Client: The target is an MbtH-like domain-containing protein from Actinomycetes: MLSSNPFDDEQGSFFALINDEGQYSLWPTFAAVPDGWTVALGDPSRGVDGGVSRDEAMEFIDREWTTLQPAGKSHA

The starting minibinder is: SRERLFDLAMDFAQGYEPEIAREFIREARRLLRDDPLLMRLVDEAERYLDNGEYEHSLVPLMQIVVQMPN

Co-folded model of the target and the binder:
Amino acid sequence: MLSSNPFDDEQGSFFALINDEGQYSLWPTFAAVPDGWTVALGDPSRGVDGGVSRDEAMEFIDREWTTLQPAGKSHA
Amino acid sequence: SRERLFDLAMDFAQGYEPEIAREFIREARRLLRDDPLLMRLVDEAERYLDNGEYEHSLVPLMQIVVQMPN
Repeated sequence: MLSSNPFDDEQGSFFALINDEGQYSLWPTFAAVPDGWTVALGDPSRGVDGGVSRDEAMEFIDREWTTLQPAGKSHA
Repeated sequence: SRERLFDLAMDFAQGYEPEIAREFIREARRLLRDDPLLMRLVDEAERYLDNGEYEHSLVPLMQIVVQMPN
């Protein structure tokens, strides 16, 4: 039976990826991880179950990718 | 808006239909025309699309979403 109750995955399932230059990216777990990038947050061996929420991945990147954001990052 | 770009990137990642990524790029160029660092990412994504490397183009698209202001 197709339910109208959506299993809403707005939090979704994401990895945070890192490359050799210390750059990060958000990545949906259902997409193949591109060459040159590795999973920094999440467990790719578990597929979709190894992902984290969008907010969790974004916060991780914001915290870890300090070289992109100078020390004087403005606060709203 | 950033949420629209995120939604377009997610739709693109479902089946890599290039028209979706080109819509992302069109919107990003309008929103980010005064940001040369982010515009380099837009140009990179377009180059991947032009070369038929659709899966790789998702990388700079997602980087734009992460780095752009609200």

Consultant: Every structure and binding outcome here is computed from modeled complexes, not measured.

Client: In binder helix 1, E3 forms a salt bridge with target R54, while F6 touches target F14, L26 and R54. Assume E3I and F6Y are introduced. Is binding predicted to drop?

Consultant: Yes, it's predicted to drop. I3 cannot form the salt bridge, and Y6 loses target L26. Either could be responsible.

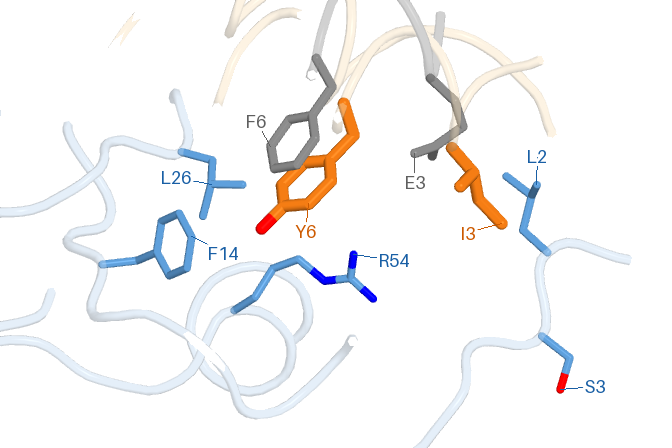
E3I and F6Y near target F14, L26 and R54, with old side chains gray, new ones orange and target residues blue. The close-ups each come from a single predicted structure, whose polar contacts are dashed; the text goes by what most predictions agree on, which may be fewer bonds.

Client: Binder A13 touches target F30, and Q63, in helix 4, touches target W37. Where does A13L with Q63Y stand against the baseline?

Consultant: Far behind, with no reliable docking predicted. Both side chains grow, so crowding is plausible.

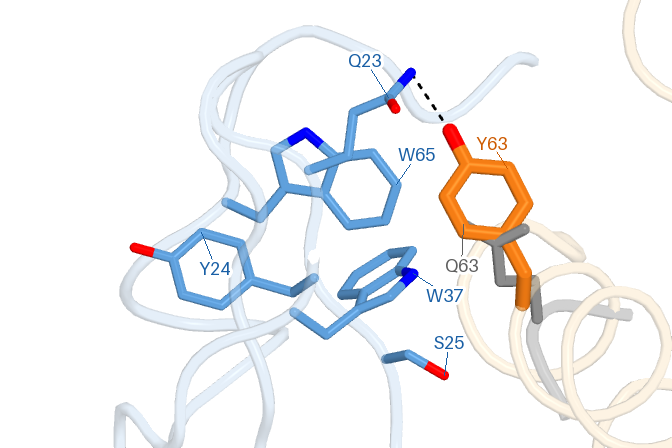
Q63Y near target Y24, S25 and W37.

Client: Binder L58, in helix 4, rests against target W27. If we pair L58M with A13L, should we expect improvement?

Consultant: No, expect a steep decline. The binder shifts, and L13 meets target P28 instead of F30, while M58 keeps W27. Both declines involving A13L hint at limited room there, though neither isolates it.

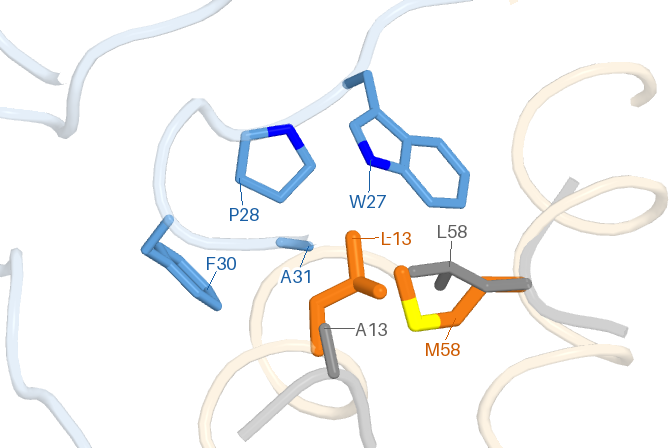
A13L and L58M near target W27, P28 and F30.

Client: Binder Q67 touches target W65 and L68. Are Q67L and A13G together likely to reinforce the interaction?

Consultant: Yes, likely reinforced, and this becomes the baseline. G13 only grazes target F30, L67 lies against target W65, and binder H56 gains target P34 and a hydrogen bond to the D35 backbone. Leucine plausibly suits the tryptophan's nonpolar face, but either mutation could explain the gain.

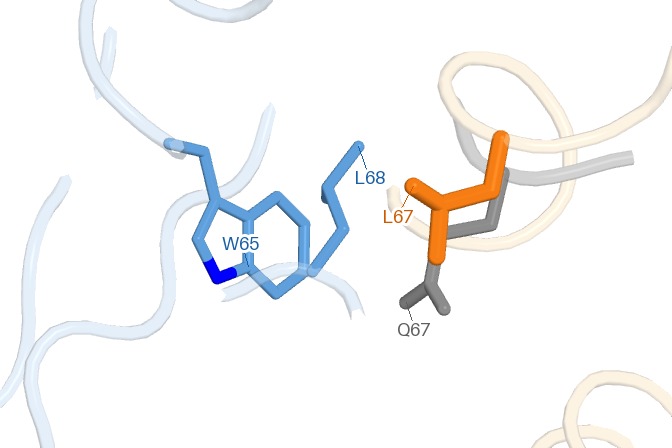
Q67L near target W65 and L68.

Client: Binder V65, in helix 4, just brushes target M58. Is V65P predicted to be an improvement?

Consultant: No, roughly equal, so it isn't kept. P65 makes no lasting contact. Proline usually disturbs helices, but may be tolerated this near the chain's end.

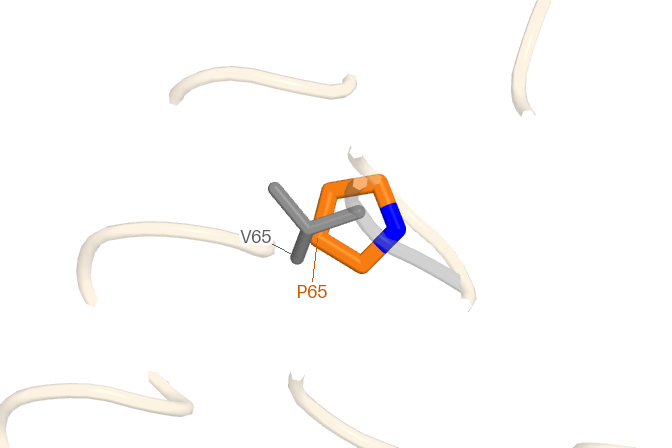
V65P, with no target residue close enough to draw.

Client: Binder R2, in helix 1, also skims target M58. Is R2I predicted to bind more tightly or more loosely?

Consultant: Much more loosely, in the model. I2 finds no stable partner, and as the binder moves, its F6 loses target F14 and L26.

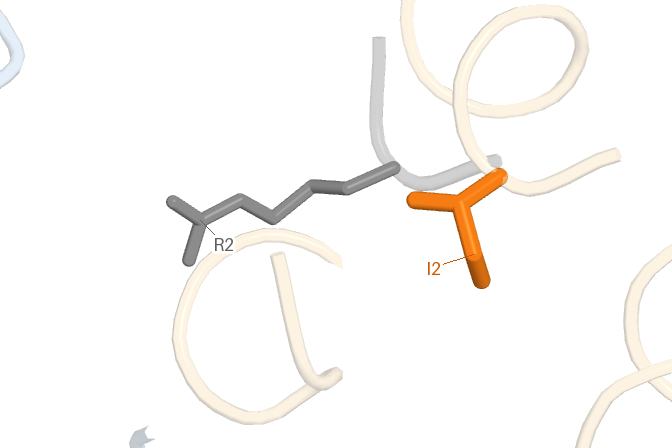
R2I, with the old binder overlaid on the new pose and no target residue close enough to draw.

Client: Assume R2Y instead. Is binding predicted to drop?

Consultant: Yes, it's predicted to drop sharply. Y2 has no lasting contact, the binder shifts, and its H56 loses target P34 and D35. This position may prefer a polar residue, although arginine's slight contact doesn't explain such losses.

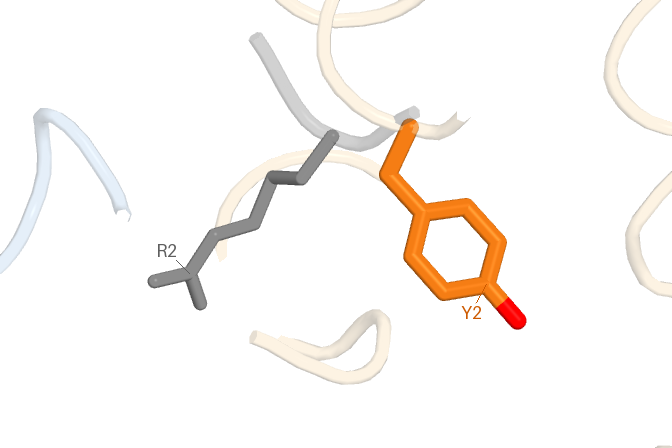
R2Y, with the old binder overlaid on the new pose and no target residue near enough to show.

Client: Binder I20, in helix 2, has no regular target contact, while H56 holds target P34 and the D35 backbone. Where does I20T with H56K stand?

Consultant: Far behind the baseline, by prediction. Neither new residue engages the target, and the pose moves. Lysine may not reproduce the ring's fit and hydrogen bond, or threonine may unsettle the binder's fold.

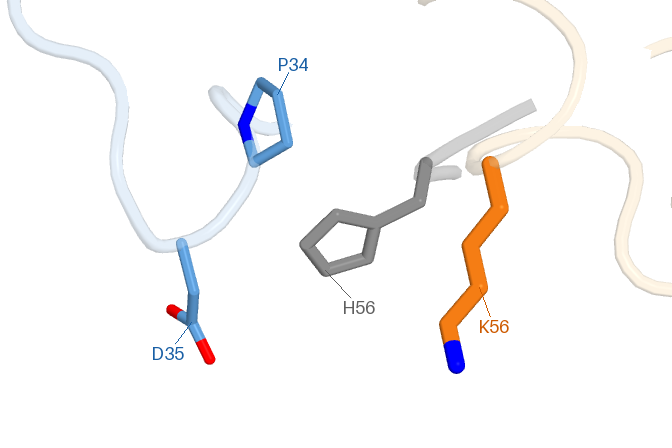
H56K near target P34 and D35.

Client: Binder M62, in helix 4, sits against target L26 and P28. Should we expect M62N to improve things?

Consultant: No, expect a decline. N62 still touches target L26 and hydrogen-bonds to its backbone, but loses P28. The bond probably cannot repay the loss of methionine's longer, nonpolar surface.

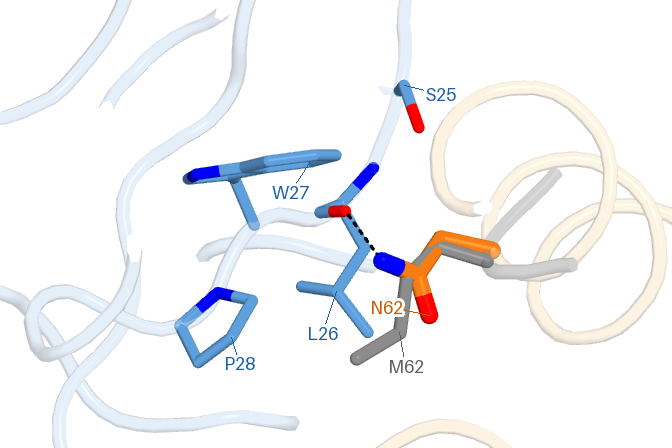
M62N near target L26, W27 and P28.

Client: Binder Q14 touches target F30, and L58 now touches target W27 and P28. Are Q14I and L58K likely to reinforce binding?

Consultant: No, likely badly undermined, and no trustworthy pose emerges. A charge on that nonpolar patch may be costly, though isoleucine could contribute.

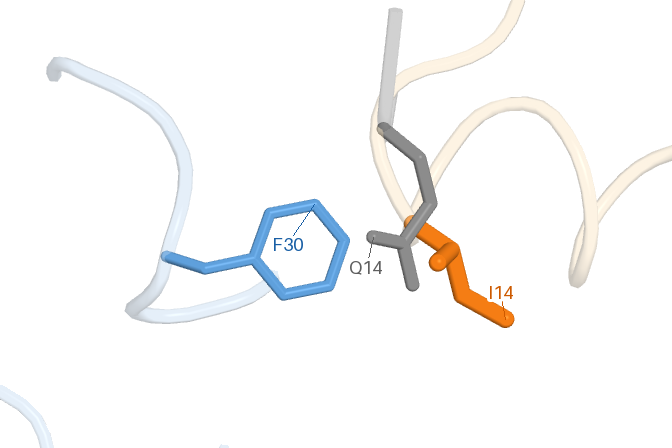
Q14I near target F30, with the variant overlaid on the earlier design's pose.

Client: Binder Q63 now hydrogen-bonds to the backbone of target Y24 and touches S25. Is Q63T predicted to be an improvement?

Consultant: No, a large predicted step backward, without a dependable pose. Threonine may be too short to reach that strand, and the earlier tyrosine perhaps too bulky.

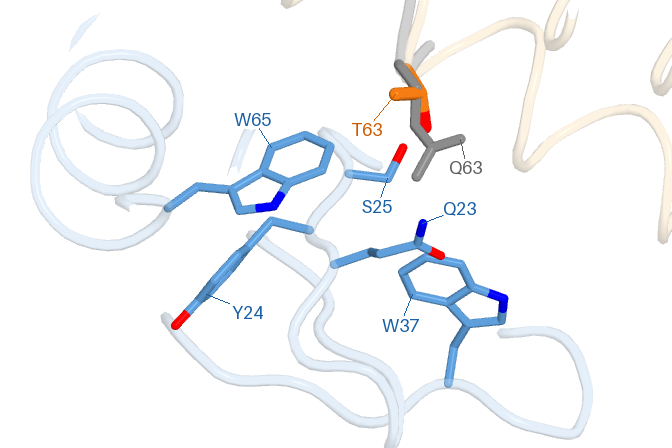
Q63T near target Y24 and S25, with the variant overlaid on the earlier design's pose.

Client: Binder V59 touches target W27 and W37 and makes a backbone hydrogen bond with S25, while L67 touches target W65. Is V59L with L67Y tighter or looser?

Consultant: Looser, by prediction. L59 keeps both tryptophans but loses the bond. Y67 keeps target W65, adds P70 and bonds to the Y24 backbone. The binder shifts and its H56 loses its partners, so the added bulk may displace helix 4.

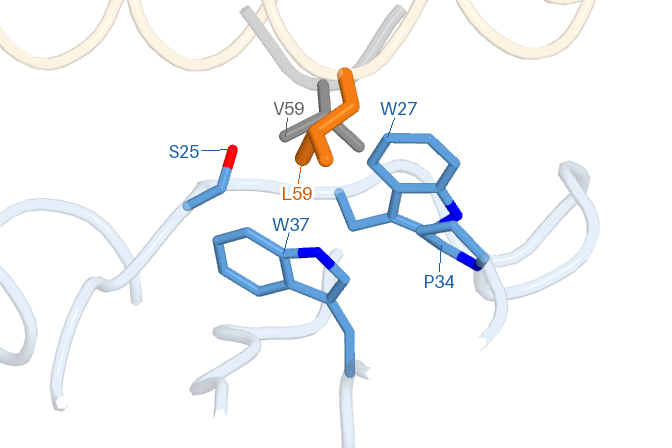
V59L near target S25, W27 and W37.

Client: Assume E3Y and Q14R, at the binder residues that meet target R54 and F30 respectively. Is binding predicted to drop?

Consultant: No, it's predicted to stay level, and the baseline stands. Y3 loses the salt bridge, while R14 keeps target F30. The bridge may be dispensable, unless arginine compensates.

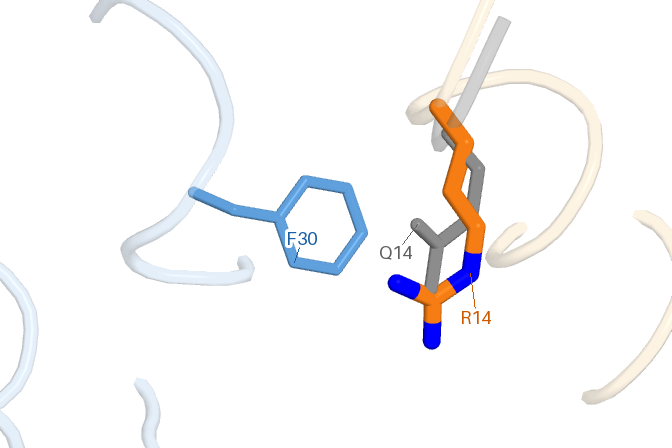
Q14R near target F30.

Client: Binder F6 touches target F14, L26 and R54, and V66 touches target L26 and I61. Where does F6R with V66I stand?

Consultant: Far behind, with no credible docking predicted. Arginine would bring positive charge to a largely nonpolar site beside target R54, and isoleucine might crowd its neighbors.

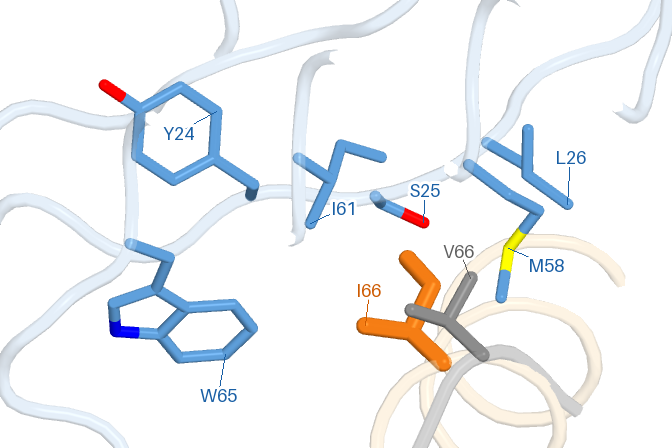
V66I near target L26, M58 and I61.

Client: Binder P60, in helix 4, makes no sustained target contact. Should we expect P60A to improve the binder?

Consultant: Yes, a large improvement is expected, making this candidate the baseline. A60 has no lasting contact either, but binder E55 and V59 gain target P34, and H56 settles against target D35. Alanine supplies the backbone NH that proline lacks, which may regularize the helix and seat its neighbors better.

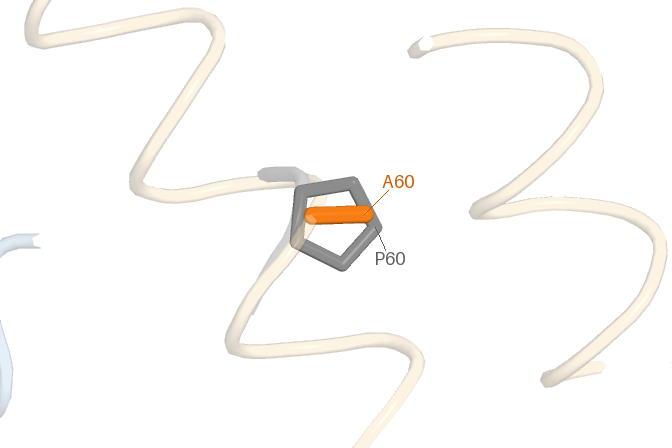
P60A, with no target residue close enough to draw.

Client: Binder G13 only grazes target F30. Is G13Y likely to reinforce the interaction?

Consultant: No, likely severely undermined. Y13 reaches target F30 and A31, but binder M10 and Q14 lose F30. As with leucine earlier, a large side chain here seems to displace useful contacts.

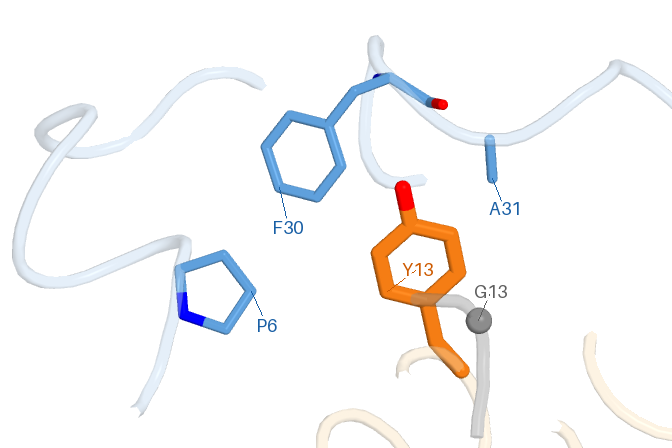
G13Y near target F30 and A31.

Client: Binder E55 touches target P34, and L58 touches target W27. Is E55L with L58T predicted to be an improvement?

Consultant: No, a large step backward in the model. L55 touches both target residues and T58 keeps W27, but binder H56 stops nestling against target P34 and D35. Threonine's smaller surface and weaker helix preference may matter, though the mutations can't be separated.

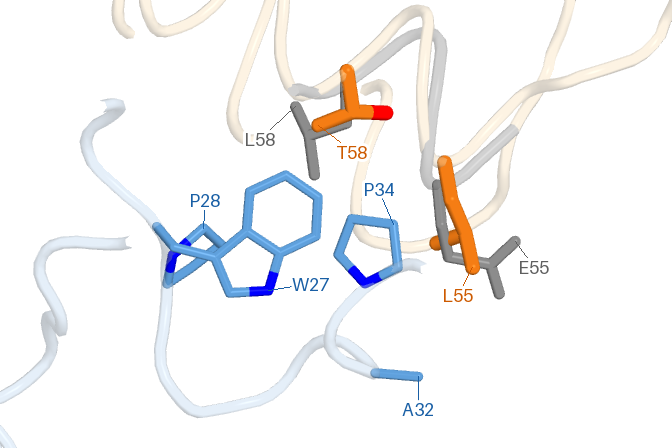
E55L and L58T near target W27 and P34.

Client: Which design is best overall?

Consultant: The one carrying A13G, P60A and Q67L, with a confidently modeled interface and a prediction far above the starting design's: SRERLFDLAMDFGQGYEPEIAREFIREARRLLRDDPLLMRLVDEAERYLDNGEYEHSLVALMQIVVLMPN

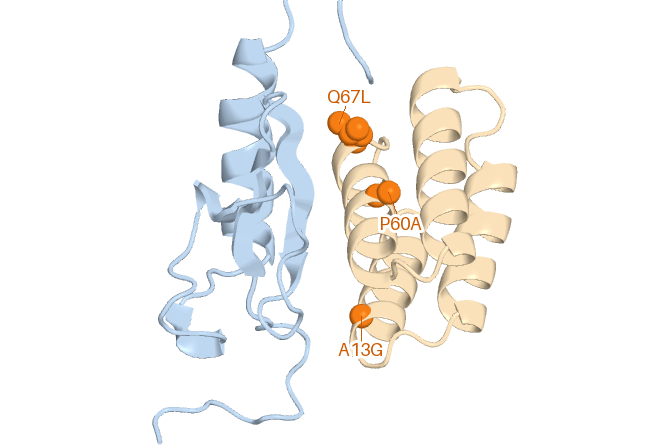
The final complex, with the target pale blue, the binder pale orange and side chains that differ from the start as orange spheres.

Client: What does this target want from a binder?

Consultant: The predictions favor nonpolar side chains over its strands and adjoining loop: binder F6 and M10 around target F14, L26 and P28, binder L58 and V59 on target W27, and binder M62 on target L26 and P28. Binder V66 and L67 extend that surface to target I61 and W65. Polar anchors come from binder H56 and Q63, which bond to the target backbone at D35 and Y24.

On the binder, they also favor a small residue at 13, alanine over proline at 60, and keeping R2. Avoid bulk at 13, a short polar residue at 62 and threonine at 63. Charge at 6 or 58 looks risky too, though that evidence comes only from paired mutations.